Nanobody design against an Actinomycetota polyketide cyclase/dehydrase

Target, a polyketide cyclase/dehydrase from Actinomycetota: MRSVRVTTDLPLAAEAACELAQKPALFAYVVRPIFAARDLPDRFDDVSAGTETAARLWWLGVLPSWRHHLRVVEIGSRGLYTNERGGLVRAWNHRLTFEPLPDGGGCRYTDEVQLDAGPVTPLVWLFAQLLFRYRQARWRGLARVLAG

Starting nanobody, numbered sequentially along its chain: QVQLVETGGGLVQAGGSLRLSCAASGRLSDNQQPAWFRQAPGTEREFVALILWGGITFYADSVKGRFVISRDNDKNMAYLQMNSLKSEDTAIYYCGAVDLFDLYGNGRPGTKDYWGQGTQVTVSS

The predicted pose of the binder on its target:
């Protein structure tokens, strides 16, 4: 397995950002247009540990596609941990953490992922480094608008 | 550069409805999304609603369930349907094309956003 860790500050309270992270709409937004999700549930009524879901993801919105599986392992007011798999990825163990900033100006958002894609793990790791930086740039833009 | 013009403001009785329209001078990029903000006298501007392409929406808690944002990308239009209006909804409503991509973390407010001049909504009791 290889790991990726990317951190940014967001102008949202840690609990508010974590609640937002649990919405399927946020996932669809932050990975677009790199991936498109077309069969996400409209909402999760009760997201809890053990919740499982799947969606079809599309490269650049067209092809190739794969069925992406996600299981919620841990969920709290400032953190979310999931086990994901699909396509080339055998394991994608993703931890999101939201820590209040000392000055009260928002939160520090960290994405950590442990990934395994078998023989192509190094390539998937490099892609993940770029993906999470892109994803966090979209997070920062959205958080700025919602906080205003 | 995109120019935005709001229409549809006016005076309405509490419990009534009003529909705001926002016309954009051109097609918005994937990172520019229609949003509505409002500002009452003596207060800071507050977020009202945001619609992402694909129809995904976000609302302020104070308007959730009462307001509906929509967009028509072919006409470069965004709309805010305001139902069950309350006196506290009285404000100047601004349409914006907000830039949701902040690569360097220097997201200074308004540096890549475009805003209309605003339209007054007044809710009387």
């Amino acid at each position: 397995m290889r790991s990726v860790r990317v951190t940014t500050d967001l102008p949202l309270a840690a609990e508010a950002a974590c609640e937002l992270a649990q919405k399927p709409a946020l996932f669809a937004y932050v990975v677009r247009p790199i991936f498109a999700a077309r069969d996400l549930p409209d909402r999760f009524d009760d997201v809890s540990a053990g919740t499982e879901t799947a969606a079809r993801l599309w490269w650049l919105g067209v092809l190739p596609s794969w069925r992406h599986h996600l299981r919620v392992v841990e969920i709290g007011s400032r953190g979310l941990y999931t086990n994901e798999r699909g396509g080339l990825v055998r394991a994608w163990n993703h931890r999101l953490t939201f820590e209040p900033l000392p000055d009260g100006g928002g939160c520090r958002y960290t994405d950590e992922v442990q990934l395994d894609a078998g023989p192509v793990t190094p390539l998937v790791w490099l892609f993940a480094q770029l993906l999470f930086r892109y994803r966090q740039a979209r997070w920062r833009g959205l958080a700025r608008v919602l906080a205003g | 550069q995109v120019q935005l013009v709001e229409t549809g403001g006016g005076l309405v009785q509490a419990g009534g409805s009003l529909r705001l329209s926002c016309a954009a001078s051109g097609r918005l990029s994937d990172n520019q999304q229609p949003a509505w903000f409002r500002q009452a006298p003596g207060t800071e501007r507050e977020f009202v609603a945001l619609i992402l392409w694909g129809g995904i929406t976000f609302y302020a808690d104070s308007v959730k369930g009462r307001f509906v944002i929509s967009r028509d990308n072919d006409k470069n239009m965004a709309y805010l349907q305001m139902n069950s209006l309350k006196s506290e909804d009285t404000a100047i409503y601004y349409c914006g094309a907000v830039d949701l991509f902040d690569l360097y973390g220097n997201g200074r407010p308004g540096t890549k956003d475009y805003w209309g001049q605003g339209t007054q909504v007044t809710v009387s009791s």

Every structure and binding verdict here came from prediction, not measurement.

1. Swapping binder Leu100 to Arg and Leu103 to Val was predicted to be very harmful. In CDR3, Leu100 had nestled among target Tyr29, Gly141, Leu142 and Val145, while Leu103 made a backbone hydrogen bond to target Arg140. The variant could not be placed reliably. That greasy patch probably suited a charged arginine poorly, though neither swap was tested alone. The starting design remained the reference.

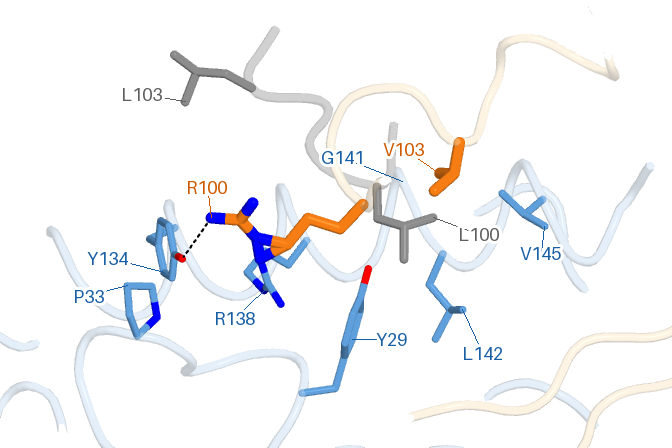
Leu100 to Arg and Leu103 to Val, with old side chains gray, new ones orange, and target residues including Tyr29, Leu142 and Val145 blue. In every panel, a dashed line is a polar contact in that particular model; some don't hold up in repeat predictions, and the text doesn't count them.

2. Binder Leu52 to Tyr with Gly107 to Leu was also predicted to be strongly harmful. Leu52 in CDR2 had rested against target Tyr29, and Gly107 in CDR3 had grazed target Arg144. Both swaps added bulk, so crowding was possible, but no dependable complex emerged to show it.

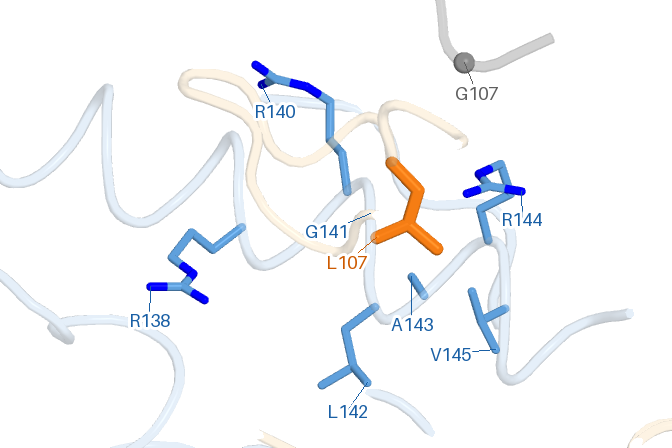
Gly107 to Leu, laid onto the earlier pose, with target Arg140, Arg144 and Val145.

3. Changing binder Leu50 to Tyr, Asp99 to Asn and Leu103 to Lys was predicted to do severe harm. Leu50 had brushed target Leu142, Val145 and Leu146, and the other two had made backbone hydrogen bonds to target Arg144 and Arg140, respectively. Lysine might have been repelled by these arginines, but the variant's placement was too uncertain to tell.

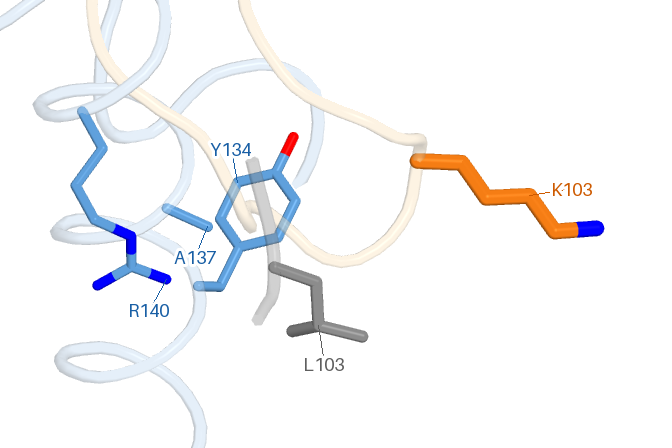
Leu103 to Lys, laid onto the earlier pose, with target Tyr134, Ala137 and Arg140.

4. Binder Ile56 to Trp with Thr111 to Glu was predicted to be helpful. In CDR2, isoleucine had lain against target Ala25, and tryptophan reached target Ala28 as well. Binder position 111 had no lasting contact before or after. The broad indole ring was the likelier contributor, although this step did not isolate it. Both swaps entered the reference.

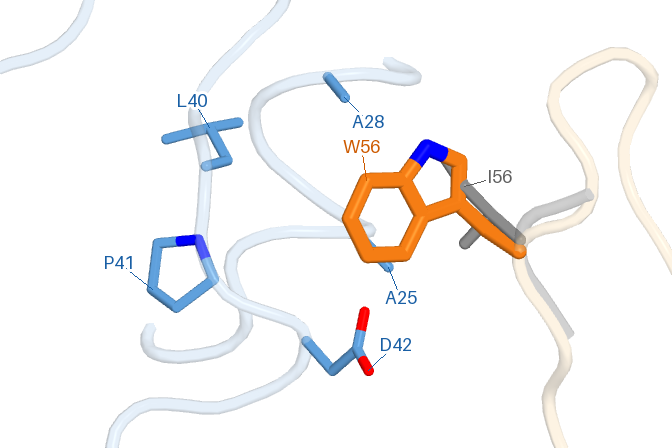
Ile56 to Trp, with target Ala25 and Ala28.

5. On its own, binder Asp99 to Gln was predicted to help. Its backbone hydrogen bond to target Arg144 persisted. Binder Trp56 gained target Pro24, binder Leu100 traded target Gly141 for Leu142, and binder Asp102 lost backbone hydrogen bonds to target Ala137 and Arg140. These mixed changes did not clearly explain the gain. Gln99 was carried forward.

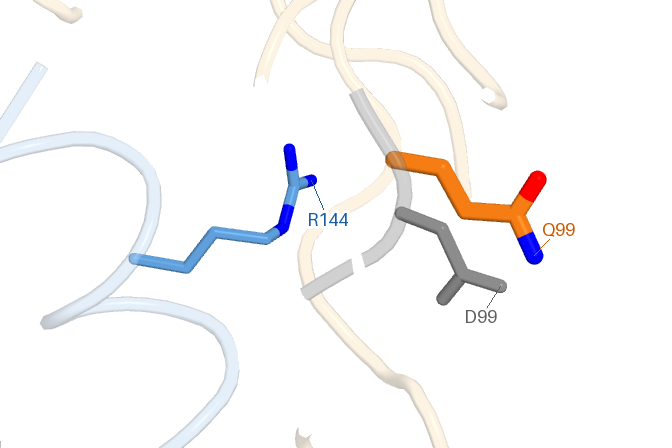
Asp99 to Gln, with target Arg144.

6. The binder swaps Phe58 to Leu and Gly105 to Ser were predicted to be very harmful. Phe58 in CDR2 had spanned target Leu20, Ala25, Leu142 and Leu146, whereas leucine reached only Leu142, suggesting an underfilled hydrophobic patch. Binder position 105 lost its faint touch on target Arg140, and framework Phe47 lost its backbone hydrogen bond with target Gly148.

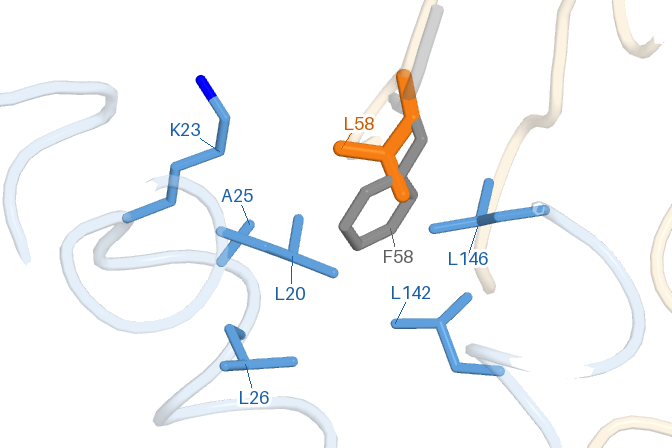
Phe58 to Leu, with target Leu20, Ala25, Leu142 and Leu146.

7. Together, binder Gln33 to Glu, Phe101 to Leu and Asn106 to Val were predicted to be helpful. In CDR1, Glu33 formed a salt bridge with target Arg32, where glutamine had lacked a steady partner. Leu101 kept phenylalanine's contacts with target Tyr134, Ala137 and Arg138, and binder position 106 stayed unengaged. As the pose shifted, binder Asp30 gained a salt bridge and backbone hydrogen bond to target Arg32, and binder Asn31 hydrogen-bonded to target Arg138. This polar network plausibly outweighed some lost CDR2 packing. All three swaps joined the reference.

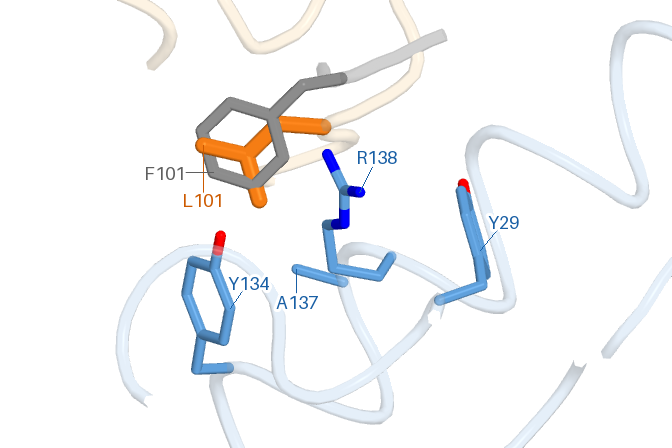
Phe101 to Leu, with target Tyr134, Ala137 and Arg138.

8. Substantial harm was predicted for binder Phe58 to Tyr, Leu100 to Val and Tyr104 to Leu. Tyr58, with its added hydroxyl, lost target Leu142. The shorter Val100 gained target Gly141 and Leu142 but gave up target Val145 and a backbone hydrogen bond to target Tyr29. Binder Tyr104 had hydrogen-bonded to target Thr8 and Arg140, which a leucine side chain could not do. Any of these losses might have mattered.

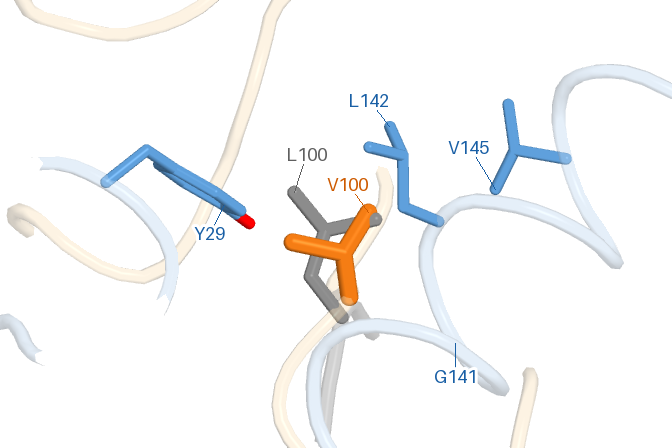
Leu100 to Val, with target Tyr29, Gly141, Leu142 and Val145.

9. Binder Trp56 to Thr, Gln99 to Pro and Tyr104 to Gly were predicted to be highly harmful. In the reference, Trp56 covered target Leu20, Lys23, Ala25, Leu26 and Phe44. The variant sat differently: Thr56 met target Ala16 and Glu19, Pro99 lost the bond to target Arg144, and Gly104 made a backbone hydrogen bond to target Tyr29. Removing two aromatic anchors may have undone the original arrangement.

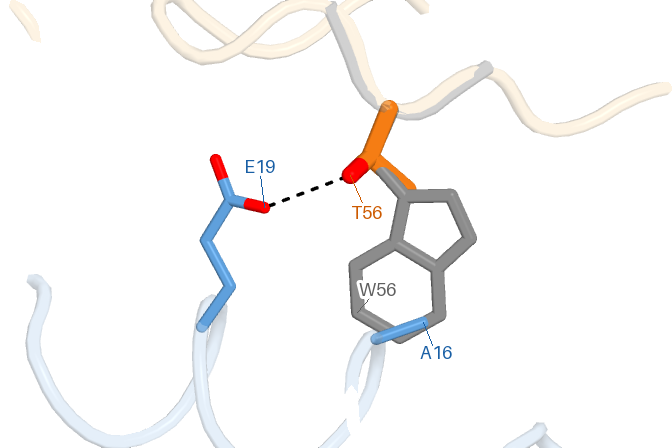
Trp56 to Thr, with the old binder laid onto the new pose, beside target Ala16 and Glu19.

10. Reverting binder Trp56 to Ile, Leu101 to Phe and Glu111 to Thr was predicted to be very harmful. Ile56 retained only target Ala25, while the other two positions saw no change in partners. The pose moved, and binder Asp30 and Asn31 lost their bonds to target Arg32 and Arg138. Keeping binder Glu33 was thus not enough to preserve that network.

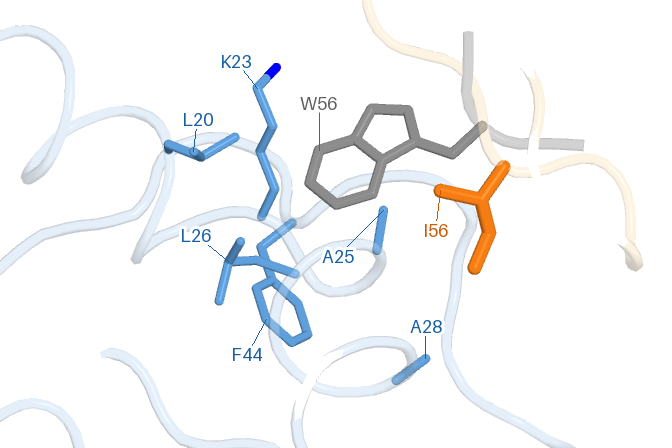
Trp56 to Ile, with target Leu20, Lys23, Ala25, Leu26 and Phe44.

11. Binder Trp53 to Tyr with Trp56 to Val was predicted to be harmful, though less so than the preceding step. Tyr53 still lay against target Arg32, but Val56 held only target Ala25. Binder Asp30 and Leu100 also lost backbone hydrogen bonds to target Arg32 and Tyr29. Valine was probably too small to cover tryptophan's patch.

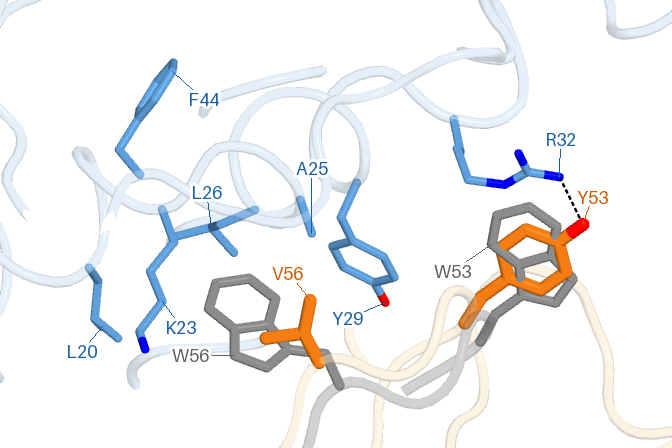
Trp56 to Val and Trp53 to Tyr, with target Ala25, Arg32 and Phe44.

12. A large harmful effect was predicted for binder Asp30 to Ile, Asn31 to Asp and Asp113 to Val. Ile30 leaned on target Arg32 and Pro33 but could form no salt bridge. Asp31, despite its complementary charge, lost the hydrogen bond to target Arg138, and Val113 gave up the salt bridge to target Arg144. A new bridge from binder Asp102 to that arginine apparently did not compensate.

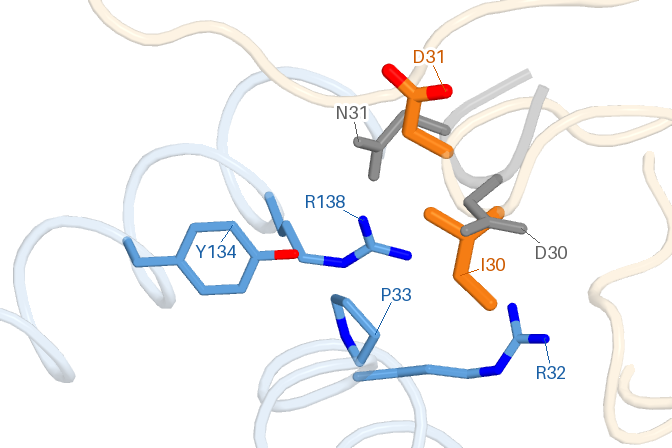
Asp30 to Ile and Asn31 to Asp, with target Arg32, Pro33 and Arg138.

13. Swapping binder Trp56 to Ile, Leu103 to Lys and Glu111 to Lys was predicted to be strongly harmful. Ile56 reached only target Ala25 and Ala28, and neither lysine found a steady partner. The pose shifted, breaking the bonds from binder Asp30 and Asn31 and bringing binder Lys64 near target Lys23. Extra positive charge facing a basic surface may have compounded the lost packing.

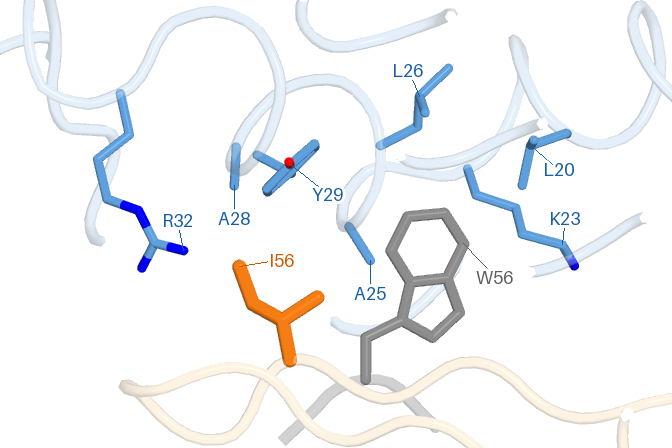
Trp56 to Ile, with target Leu20, Lys23, Ala25 and Ala28.

14. For binder Gln99 to Tyr with Leu103 to Asn, the prediction was again severe harm. Tyr99 kept the backbone hydrogen bond to target Arg144, and Asn103 skimmed target Ala137 and Arg140 as leucine had, so local contacts offered no explanation. Elsewhere, binder Trp56 lost target Phe44, and binder Tyr104 lost its hydrogen bond to target Arg140.

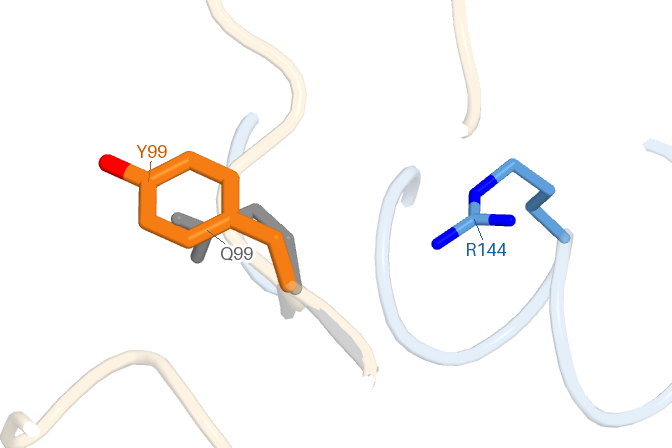
Gln99 to Tyr, with target Arg144.

15. Binder Leu50 to Val, Leu101 to Asn and Tyr104 to Leu were predicted to be very harmful. Val50 kept only a light touch on target Leu146. Polar Asn101 gave up the packing against target Tyr134, Ala137 and Arg138, and Leu104 lost the bonds to target Thr8 and Arg140. The pose shifted and binder Asp30 and Asn31 lost their bonds too, suggesting that CDR1's grip depended on the other loops.

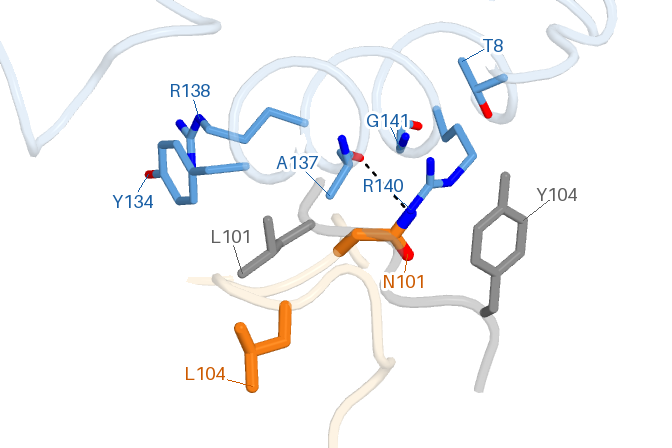
Leu101 to Asn and Tyr104 to Leu, with target Thr8, Tyr134, Arg138 and Arg140.

16. Changing binder Gly55 to Thr, Leu100 to Arg and Leu101 to Val was predicted to be highly harmful. Gly55 had just reached target Phe44, and the leucines had covered a surface including target Tyr29, Tyr134 and Val145. As in step 1, a design carrying Arg100 had no trustworthy placement, consistent with a penalty for burying charge, although other swaps again accompanied it.

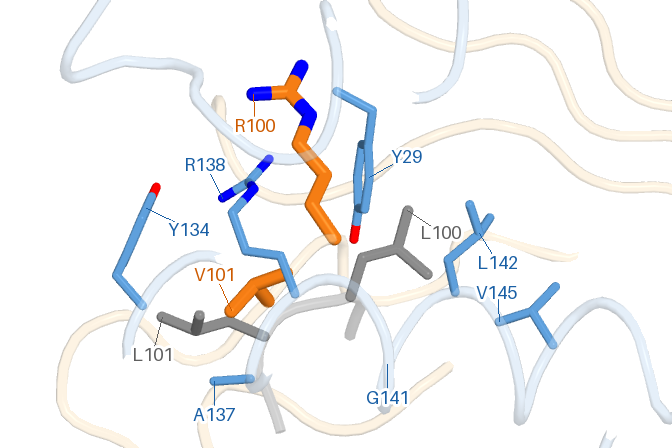
Leu101 to Val and Leu100 to Arg, with target Tyr29, Tyr134, Arg138 and Val145.

The best design was the reference from step 7, predicted to bind far better than the start. It carried Gln33 to Glu, Ile56 to Trp, Asp99 to Gln, Phe101 to Leu, Asn106 to Val and Thr111 to Glu.

Final nanobody: QVQLVETGGGLVQAGGSLRLSCAASGRLSDNQEPAWFRQAPGTEREFVALILWGGWTFYADSVKGRFVISRDNDKNMAYLQMNSLKSEDTAIYYCGAVQLLDLYGVGRPGEKDYWGQGTQVTVSS

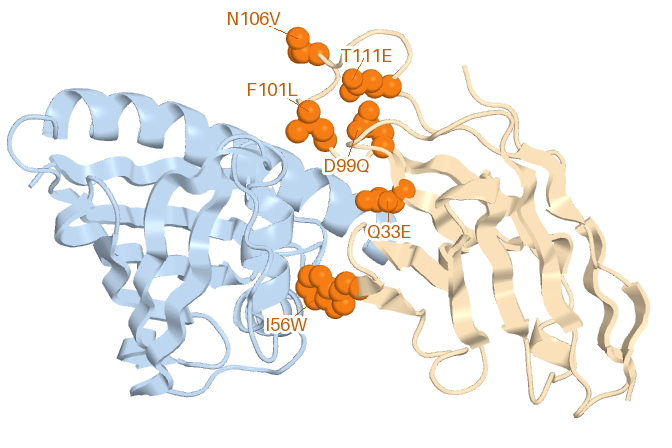
The whole final complex, with the target pale blue, the binder pale orange and side chains that differ from the start as orange spheres.

The predictions favored broad hydrophobic coverage of the target's helices. On the binder, that meant a large aromatic at 56, phenylalanine at 58 and leucines at 100 and 101, with framework Phe37 and Phe47 against target Val145.

Around this core, they favored partners for the target's arginines: binder Asp30 and Glu33 for Arg32, binder Asn31 for Arg138, binder Tyr104 for Arg140, and binder Gln99 and Asp113 for Arg144.

They disfavored designs that shrank binder positions 56 or 58, put arginine at 100 or lysine at 103, or removed those polar partners. Only Asp99 to Gln was tested alone, so the other preferences were inferred from grouped swaps and modelled contacts.